Biochemist: The target is the bacterial ATP-dependent Clp protease proteolytic subunit.

Target sequence: MPFSTRTGADRTRMGAAMGMEETALLEHRILFLAGEVNAQSANRIISQLLLLDAQDPTTPIDLYINSSGGSVGDGLAIIDTMMCIRAPVSTLCIGQAMSMGARILAAGARGKRFATPNAEIMLHLMQVGLQGDSVDIQINAQRIARQQARMIDMLAQWTGQTPERIREDIDRDFFMTAEEAKAYGLIDEVLEAYDK

Starting minibinder: SRIEFFEASLSAAEEFDSIVAELDADGSGKFKESDFYDLFMEKLREYYGEEISDEEIASAALVSRLLWLKALMLLLEAQRQ

The predicted pose of the binder on its target:
């Protein structure tokens, strides 16, 4: 196949593998993280980010998010990819962005983080169960503490809040409306509906 | 057929810039989702024809809504420049 091979027949074959909606969205550099953040969804988003970046490393990629979160490791893999590629990644919360979903939302390019008016955004501390003898528990607790400290520092960087303020706020489930998330610094703008 | 609807939908989606330019002719960056949808469906009918099933309409509406959100983000970002 030649380099630039998005012919009608190629698009039809690609669509049969990926679905019409996804193919049309990818042609407009739109990715959609819907549902749980796990290995399957993260690897799909990462692959799509890498593909779009390879095709055009300058035009923004739009990542739409409707997610309650999930795996911290898989969510961080998405975030690392967003920050590592050359194309800026714009984020949009549609419906909800909770836990790792909220962190992925906040990791969007500065000035390019959005939410719809009725979006719900939530942050909280990592929740983990620890098992094993006292040495295993201590090793895992240290690993988790370092990871949480890093995530708090990243949130502080993305929002402009102090790490201490973030630690206090997310000690429990910290729910925000779209406008509250904007005021907190998690997003840059709320999209307004103009249905008159 | 399903393949014909699929190709027509992609062709309508390629009209994105044209649809945005028509709806944002006054430069305000303000237009309703329903206006975007109506033009998107107009383009789809040009490529596919007038006989569109309820399932096909639902699929096209989803694509239209997500493209409309992209248009809003682009226009809002442009206003901030």
């Amino acid at each position: 196949m030649p380099f630039s091979t998005r012919t009608g027949a190629d698009r039809t074959r690609m669509g049969a593998a990926m679905g019409m909606e996804e193919t049309a969205l990818l042609e407009h550099r739109i990715l959609f993280l819907a549902g749980e953040v796990n290995a399957q969804s993260a690897n799909r988003i990462i692959s799509q980010l890498l593909l779009l970046d390879a095709q055009d490393p300058t035009t923004p990629i739009d990542l739409y998010i409707n997610s309650s979160g999930g795996s911290v490791g898989d969510g961080l893999a998405i975030i690392d990819t967003m920050m590592c590629i050359r194309a800026p990644v714009s984020t949009l919360c549609i419906g909800q962005a909770m836990s790792m979903g909220a962190r992925i939302l906040a990791a969007g390019a500065r000035g390019k983080r959005f939410a719809t008016p009725n979006a719900e955004i939530m942050l909280h501390l990592m929740q983990v169960g620890l098992q094993g003898d006292s040495v295993d528990i201590q090793i895992n607790a240290q690993r988790i503490a370092r990871q949480q400290a890093r995530m708090i520092d990243m949130l502080a960087q993305w929002t402009g809040q102090t790490p201490e303020r973030i630690r206090e706020d997310i000690d429990r489930d910290f729910f925000m409306t779209a406008e509250e998330a904007k005021a907190y610094g998690l997003i840059d703008e709320v999209l307004e509906a103009y249905d008159k | 057929s399903r393949i014909e609807f699929f190709e027509a939908s992609l062709s309508a989606a390629e009209e994105f810039d044209s649809i945005v330019a028509e709806l944002d002719a006054d430069g305000s960056g303000k237009f309703k989702e329903s206006d975007f949808y109506d033009l998107f469906m107009e383009k789809l009918r040009e490529y596919y024809g007038e006989e569109i099933s309820d399932e096909e309409i639902a699929s096209a509406a989803l694509v239209s809504r997500l493209l409309w959100l992209k248009a809003l983000m682009l226009l809002l970002e442009a206003q901030r420049q």

Structural biologist: All structures here are predicted, and every binding outcome is inferred from them, never measured.

Biochemist: Binder E77 forms a salt bridge with target K112. How do you rate E77Y?

Structural biologist: Beneficial, the predictions suggest. The ring rests against target G111 and K112, while binder S34 gains a hydrogen bond to target D195. These contacts may repay the lost bridge here. This mutant becomes the parent, the design we build on.

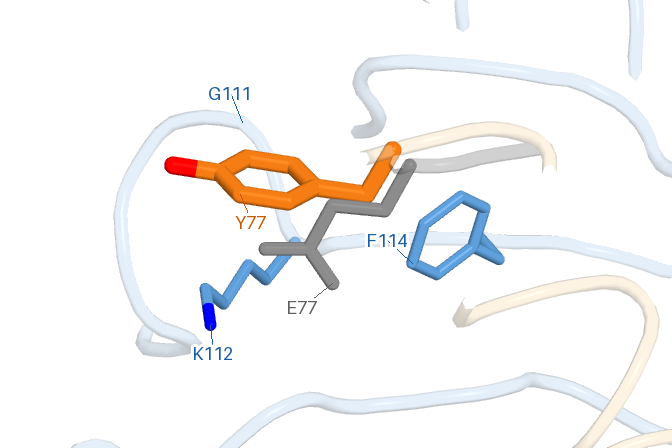
E77Y beside target G111, K112 and F114, with the old side chain gray, the new orange and target residues blue. Only one of the repeated predictions is pictured each time, with dashes for its possible hydrogen bonds; the discussion ignores those that don't recur across predictions.

Biochemist: Binder F5 touches target M20, and binder E33 shares a backbone hydrogen bond with target Y194, near D195. How does F5A with E33D change binding?

Structural biologist: It sharply erodes predicted binding. No reliable pose emerges, so blaming either the lost ring or the shorter acid would be guesswork.

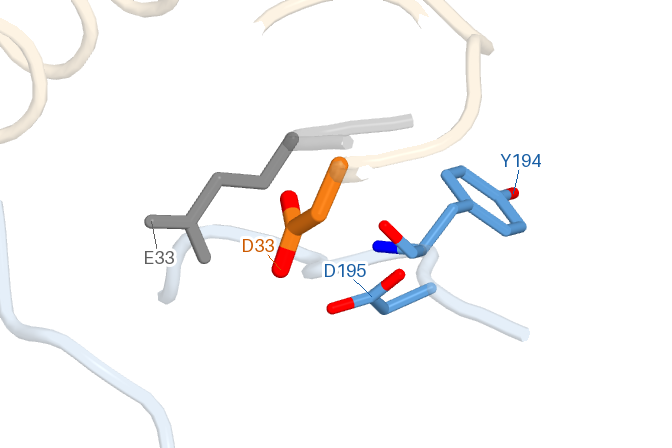
E33D laid onto the parent's pose, near target Y194 and D195.

Biochemist: Binder F16 meets target H28, and binder L66 sits among target L25, F32 and Y64. Does F16L with L66F do anything to binding?

Structural biologist: Yes, it is predicted to weaken it greatly, leaving no trustworthy pose. Phenylalanine might crowd that hydrophobic patch, but shrinking residue 16 could also matter.

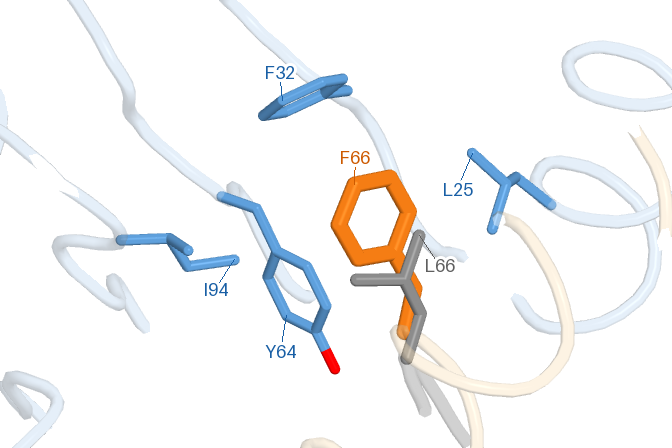
L66F with target L25, F32, Y64 and I94.

Biochemist: Rate L66M, at that same patch, together with F31I, where the binder's loop only grazes target Y194.

Structural biologist: Most likely beneficial by prediction, and both carry forward. I31 still grazes Y194, M66 keeps leucine's partners, and binder L62 now reaches target E21. Flexible methionine may fit more comfortably, though neither mutation is tested alone.

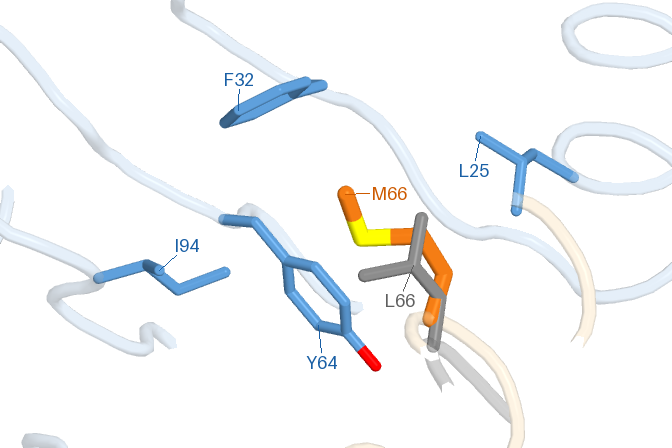
L66M with target L25, F32, Y64 and I94.

Biochemist: Binder M66 now occupies that patch, and binder M73 lies against target Y64, L92, F114 and L191. Briefly, what does M66A with M73R do?

Structural biologist: It erodes computed binding severely. A66 loses target F32, while R73 keeps its neighbors and adds a salt bridge to target D62 and a hydrogen bond to Y64. An underfilled patch may outweigh those gains, but the effects are entangled.

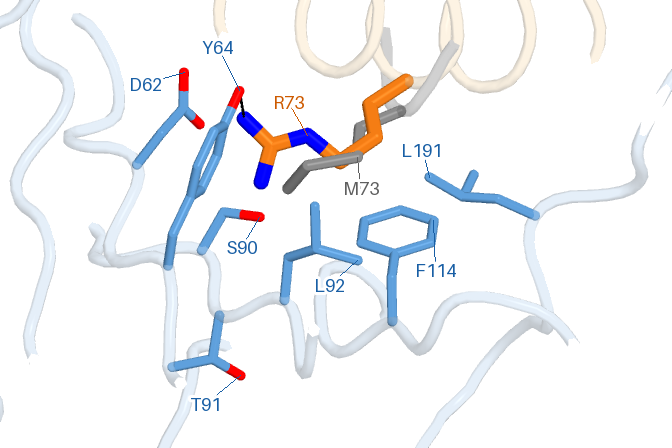
M73R among target D62, Y64, L92, F114 and L191.

Biochemist: Binder L10 touches target T23 and A24, binder L72 meets target L191, and binder Y77 meets target G111 and K112. Do L10H, L72F and Y77R, plus M66F in the patch, affect binding?

Structural biologist: Yes, they weaken it in the model. On the target, H10's partner is now E27 and R77's is F114, while F66 adds I94 and F72 adds E192 and Y194. Extra aromatic contact apparently doesn't ensure a better fit, though no single mutation can be blamed.

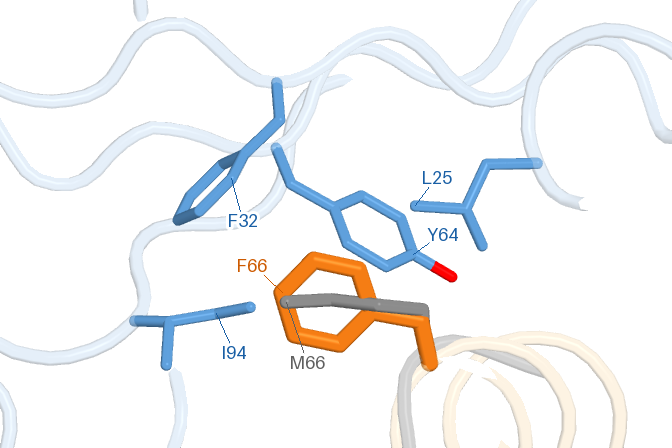
M66F with target L25, F32, Y64 and I94.

Biochemist: Binder E7 has no steady partner, and M73 still lies against target Y64, L92, F114 and L191. How would you rate E7S with M73Y?

Structural biologist: Very harmful, going by the prediction, which finds no dependable pose. A rigid ring may not fit where methionine does, but there are no contacts to confirm that.

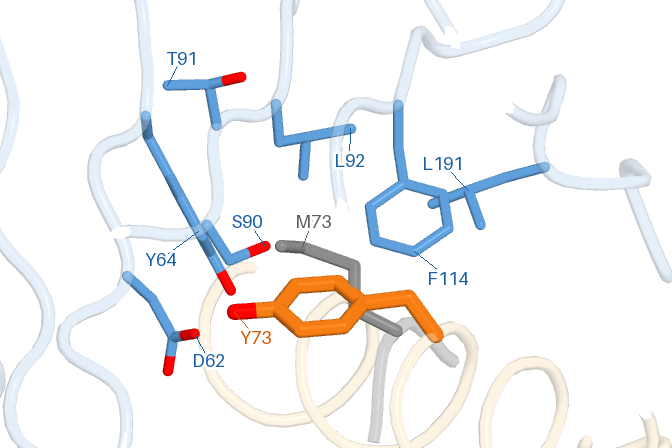
M73Y among target D62, Y64, L92, F114 and L191.

Biochemist: Binder L62 touches target E21, and Y77 rests on target G111 and K112. Explain how L62F with Y77E changes binding.

Structural biologist: It boosts predicted binding, giving a new parent. F62 spans target E21, L25 and F32, while E77 regains its salt bridge to target K112 and touches F114. Since tyrosine beat glutamate earlier, wider hydrophobic coverage at 62 is a plausible reason, though it isn't isolated.

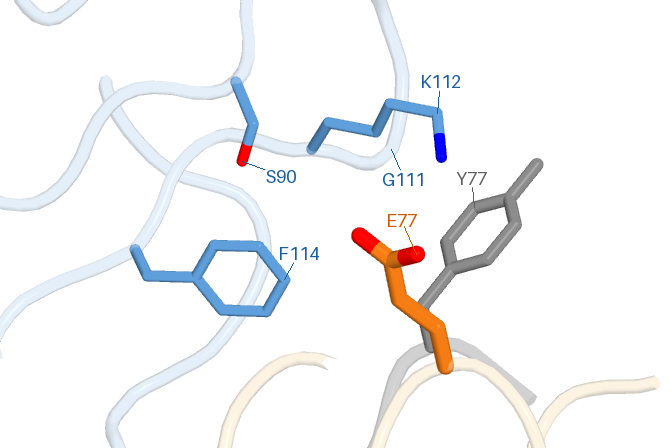
Y77E near target S90, G111, K112 and F114.

Biochemist: Binder A13 hydrogen-bonds through its backbone to target H28, and L72 contacts target L191 and Y194. Does A13Q with L72F make any difference?

Structural biologist: Yes, modelled binding is much weaker. Q13 has no steady partner, and although F72 adds target E192, the pose shifts and binder F5 and F6 leave target M20. Perhaps the first helix needs a small residue at 13 to seat properly, but F72 may contribute.

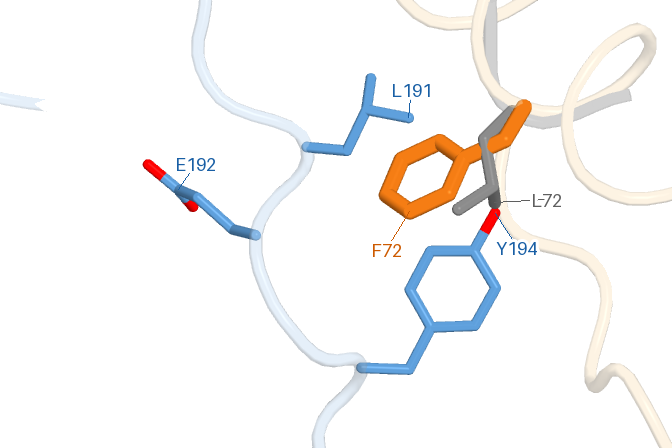
L72F near target L191, E192 and Y194.

Biochemist: Binder F6 lies on target G19, M20 and T23, while E46 makes no lasting contact. Your rating for F6W with E46I?

Structural biologist: Harmful, as predicted binding goes. W6 touches target G15 and M20 but loses G19 and T23, and binder M66 loses target F32. The larger ring may sit less well, though E46I isn't ruled out.

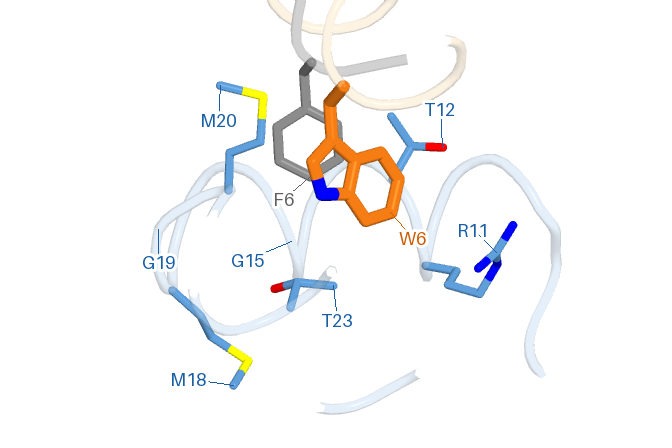
F6W beside target G15, G19, M20 and T23.

Biochemist: Binder L69 nestles against target Y64, L92 and I94. What does L69S do?

Structural biologist: It erodes expected binding. Serine keeps target Y64 and hydrogen-bonds to Y194, but loses L92 and I94. As a lone mutation, it suggests that a polar bond can't replace hydrophobic packing here.

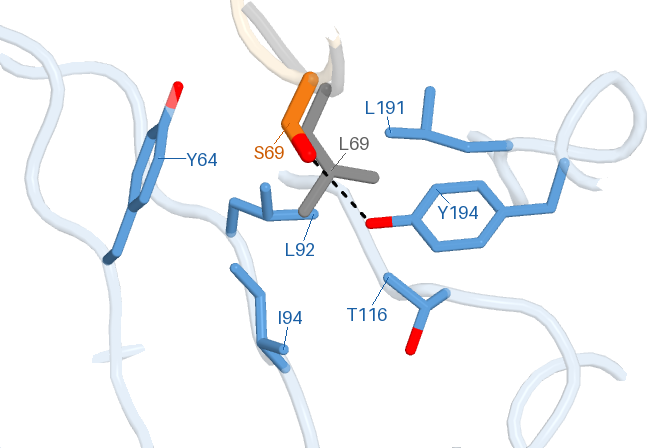
L69S with target Y64, L92, I94 and Y194.

Biochemist: Neither binder S11 nor E46 steadily touches the target. Does S11D with E46V do anything at all?

Structural biologist: Yes, it weakens predicted binding. Neither new residue gains a partner, so contacts don't explain it. Aspartate and valine are both relatively poor helix formers, which might matter.

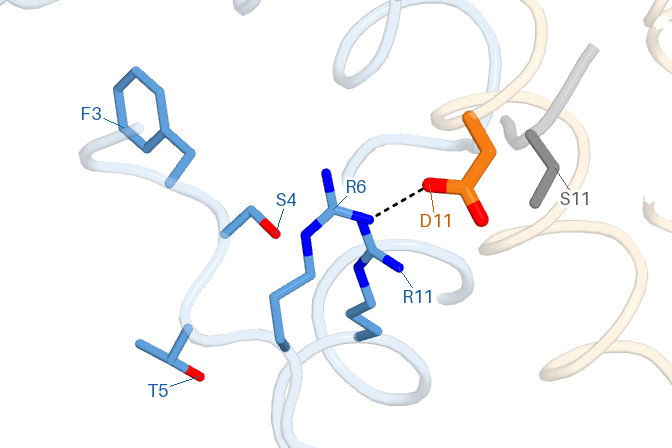
S11D with target F3, S4, T5, R6 and R11.

Biochemist: Binder F6 covers target G19, M20 and T23, and binder L10 meets target R11, T23 and A24. Binder E14 pairs with R11, while binder L39 has no steady partner. Rate F6S, L10F, E14D and L39A together.

Structural biologist: Very harmful, the model indicates. The pose shifts, and none of the four holds a target contact. The first helix probably loses its grip, and L39A might also loosen the binder's fold.

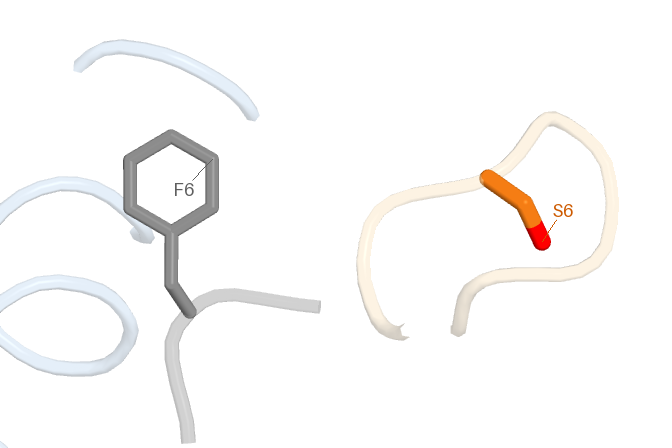
F6S, with the old binder laid onto the new pose and no target residue close enough to draw.

Biochemist: Binder Y47 has no stable target contact, while M66 touches target L25, F32, Y64 and I94. How does Y47A with M66A change binding?

Structural biologist: It erodes it heavily in the prediction. A66 keeps its backbone bond to target Y64 but packs only against L25. Both mutants with alanine here fare badly, suggesting the patch needs filling, although each carries another mutation.

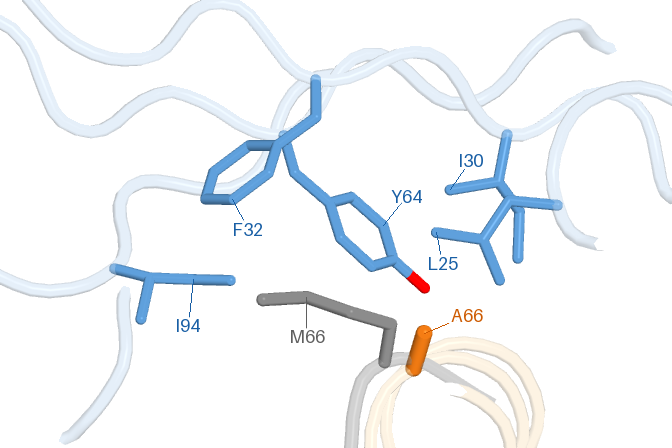
M66A with target L25, I30, F32, Y64 and I94.

Biochemist: Binder L10 meets target R11, T23 and A24, and binder K32 touches target D195. Does L10F with K32D alter binding?

Structural biologist: Yes, it is expected to weaken it. F10 contacts target E27 instead, and D32 merely brushes target Y194. The ring may be too bulky for leucine's site, or aspartate may be repelled by D195.

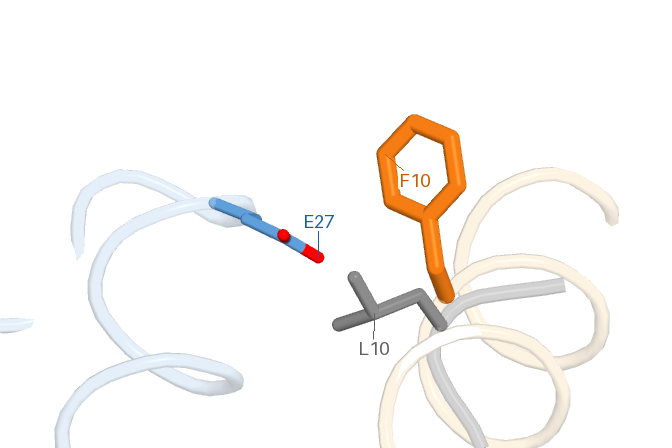
L10F near target E27, with the old binder laid onto the new pose.

Biochemist: Binder L67 leans on target H28, and E46 has no regular partner. How do you rate E46W with L67V?

Structural biologist: Most likely very harmful, with no convincing pose predicted. Valine may fall short of H28 or tryptophan may disturb the second helix, but neither idea can be checked against contacts.

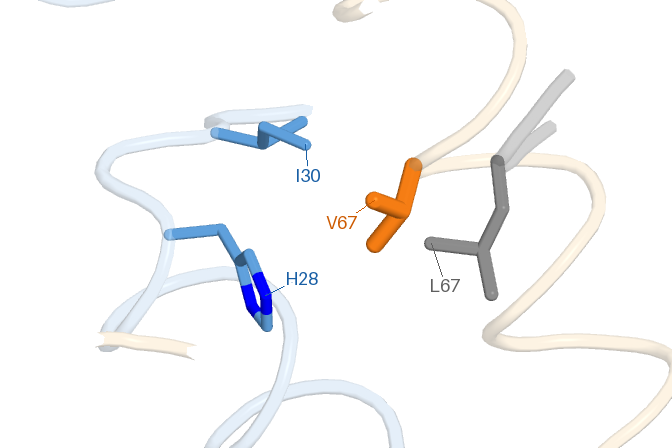
L67V near target H28 and I30.

Biochemist: Binder I3 lacks a steady partner, S9 touches target M20, E14 bridges to target R11 near E27, and M73 meets target L92, F114 and L191. Explain what I3A, S9L, E14S and M73R do together.

Structural biologist: They boost predicted binding, and all four carry forward. A3 has no steady contact, L9 rests on target M20, and S14 skims target H28. R73 forms a salt bridge with target D62, which binder K70 gives up, and touches target S90 and F114, despite the positive K112 nearby. Leucine may suit M20 better, and serine may relieve repulsion from E27, but the credit can't be divided. Arginine at 73 is at least tolerated in this mutant, which retains M66.

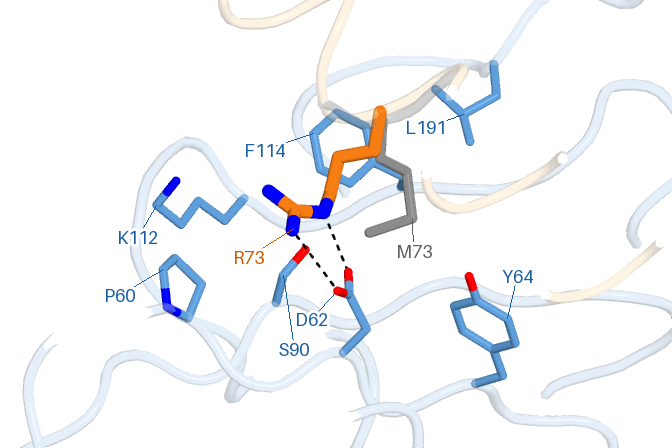
M73R among target D62, S90, K112 and F114.

Biochemist: Binder K32 touches target D195, and F62 spans target E21, L25 and F32. Does K32S with F62Y do anything to binding?

Structural biologist: Not really, it's predicted to be about neutral, so the parent stays. Both residues keep their partners, suggesting that either ring serves at 62.

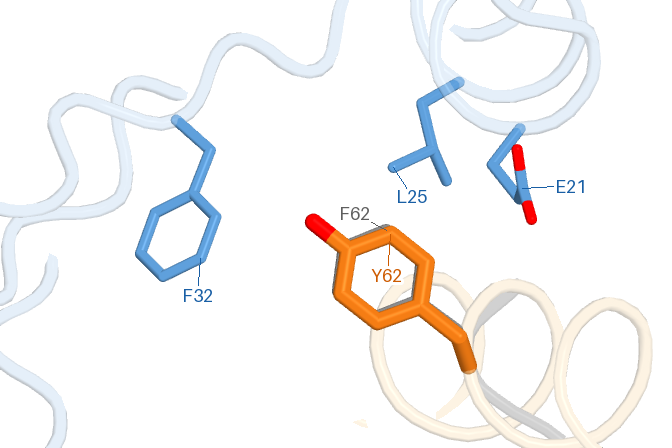
F62Y with target E21, L25 and F32.

Biochemist: Which design comes out best overall?

Structural biologist: The current parent, whose predicted binding is far better than the starting design's. It carries I3A, S9L, E14S, F31I, L62F, L66M and M73R, with glutamate restored at 77.

Final sequence: SRAEFFEALLSAASEFDSIVAELDADGSGKIKESDFYDLFMEKLREYYGEEISDEEIASAAFVSRMLWLKALRLLLEAQRQ

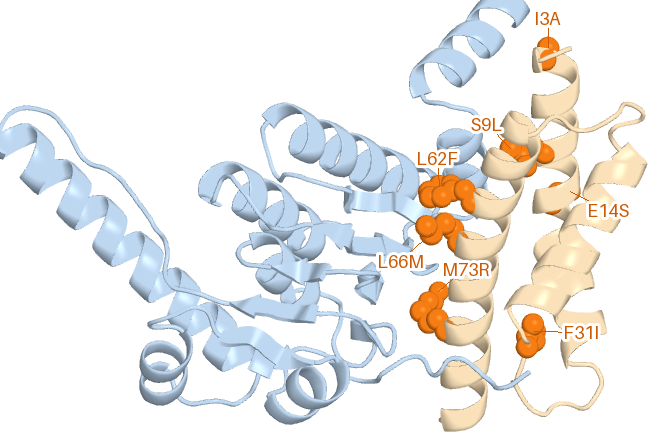
The final complex, with the target pale blue, the binder pale orange and side chains that differ from the start as orange spheres.

Biochemist: So what does this target want from a binder?

Structural biologist: The predictions favor a hydrophobic face on the binder's third helix, covering target L25, F32, Y64, L92 and I94. That means an aromatic ring at 62, methionine at 66 and leucine at 69. Further along, charged side chains suit the surface: binder R73, E77 and R80 pair with target D62, K112 and E189, respectively, although tyrosine also serves at 77.

On the first helix, they favor phenylalanines at 5 and 6 and leucines at 9 and 10, against target M20, T23 and A24. Binder A13, F16, L67 and K70 gather around target H28.

They disfavor serine at 69. Less certainly, because these mutations come in combinations, they argue against alanine or phenylalanine at 66, tyrosine at 73, rings at 10 or 72, enlarging 13, and shrinking the hydrophobic residues that meet target M20 and H28.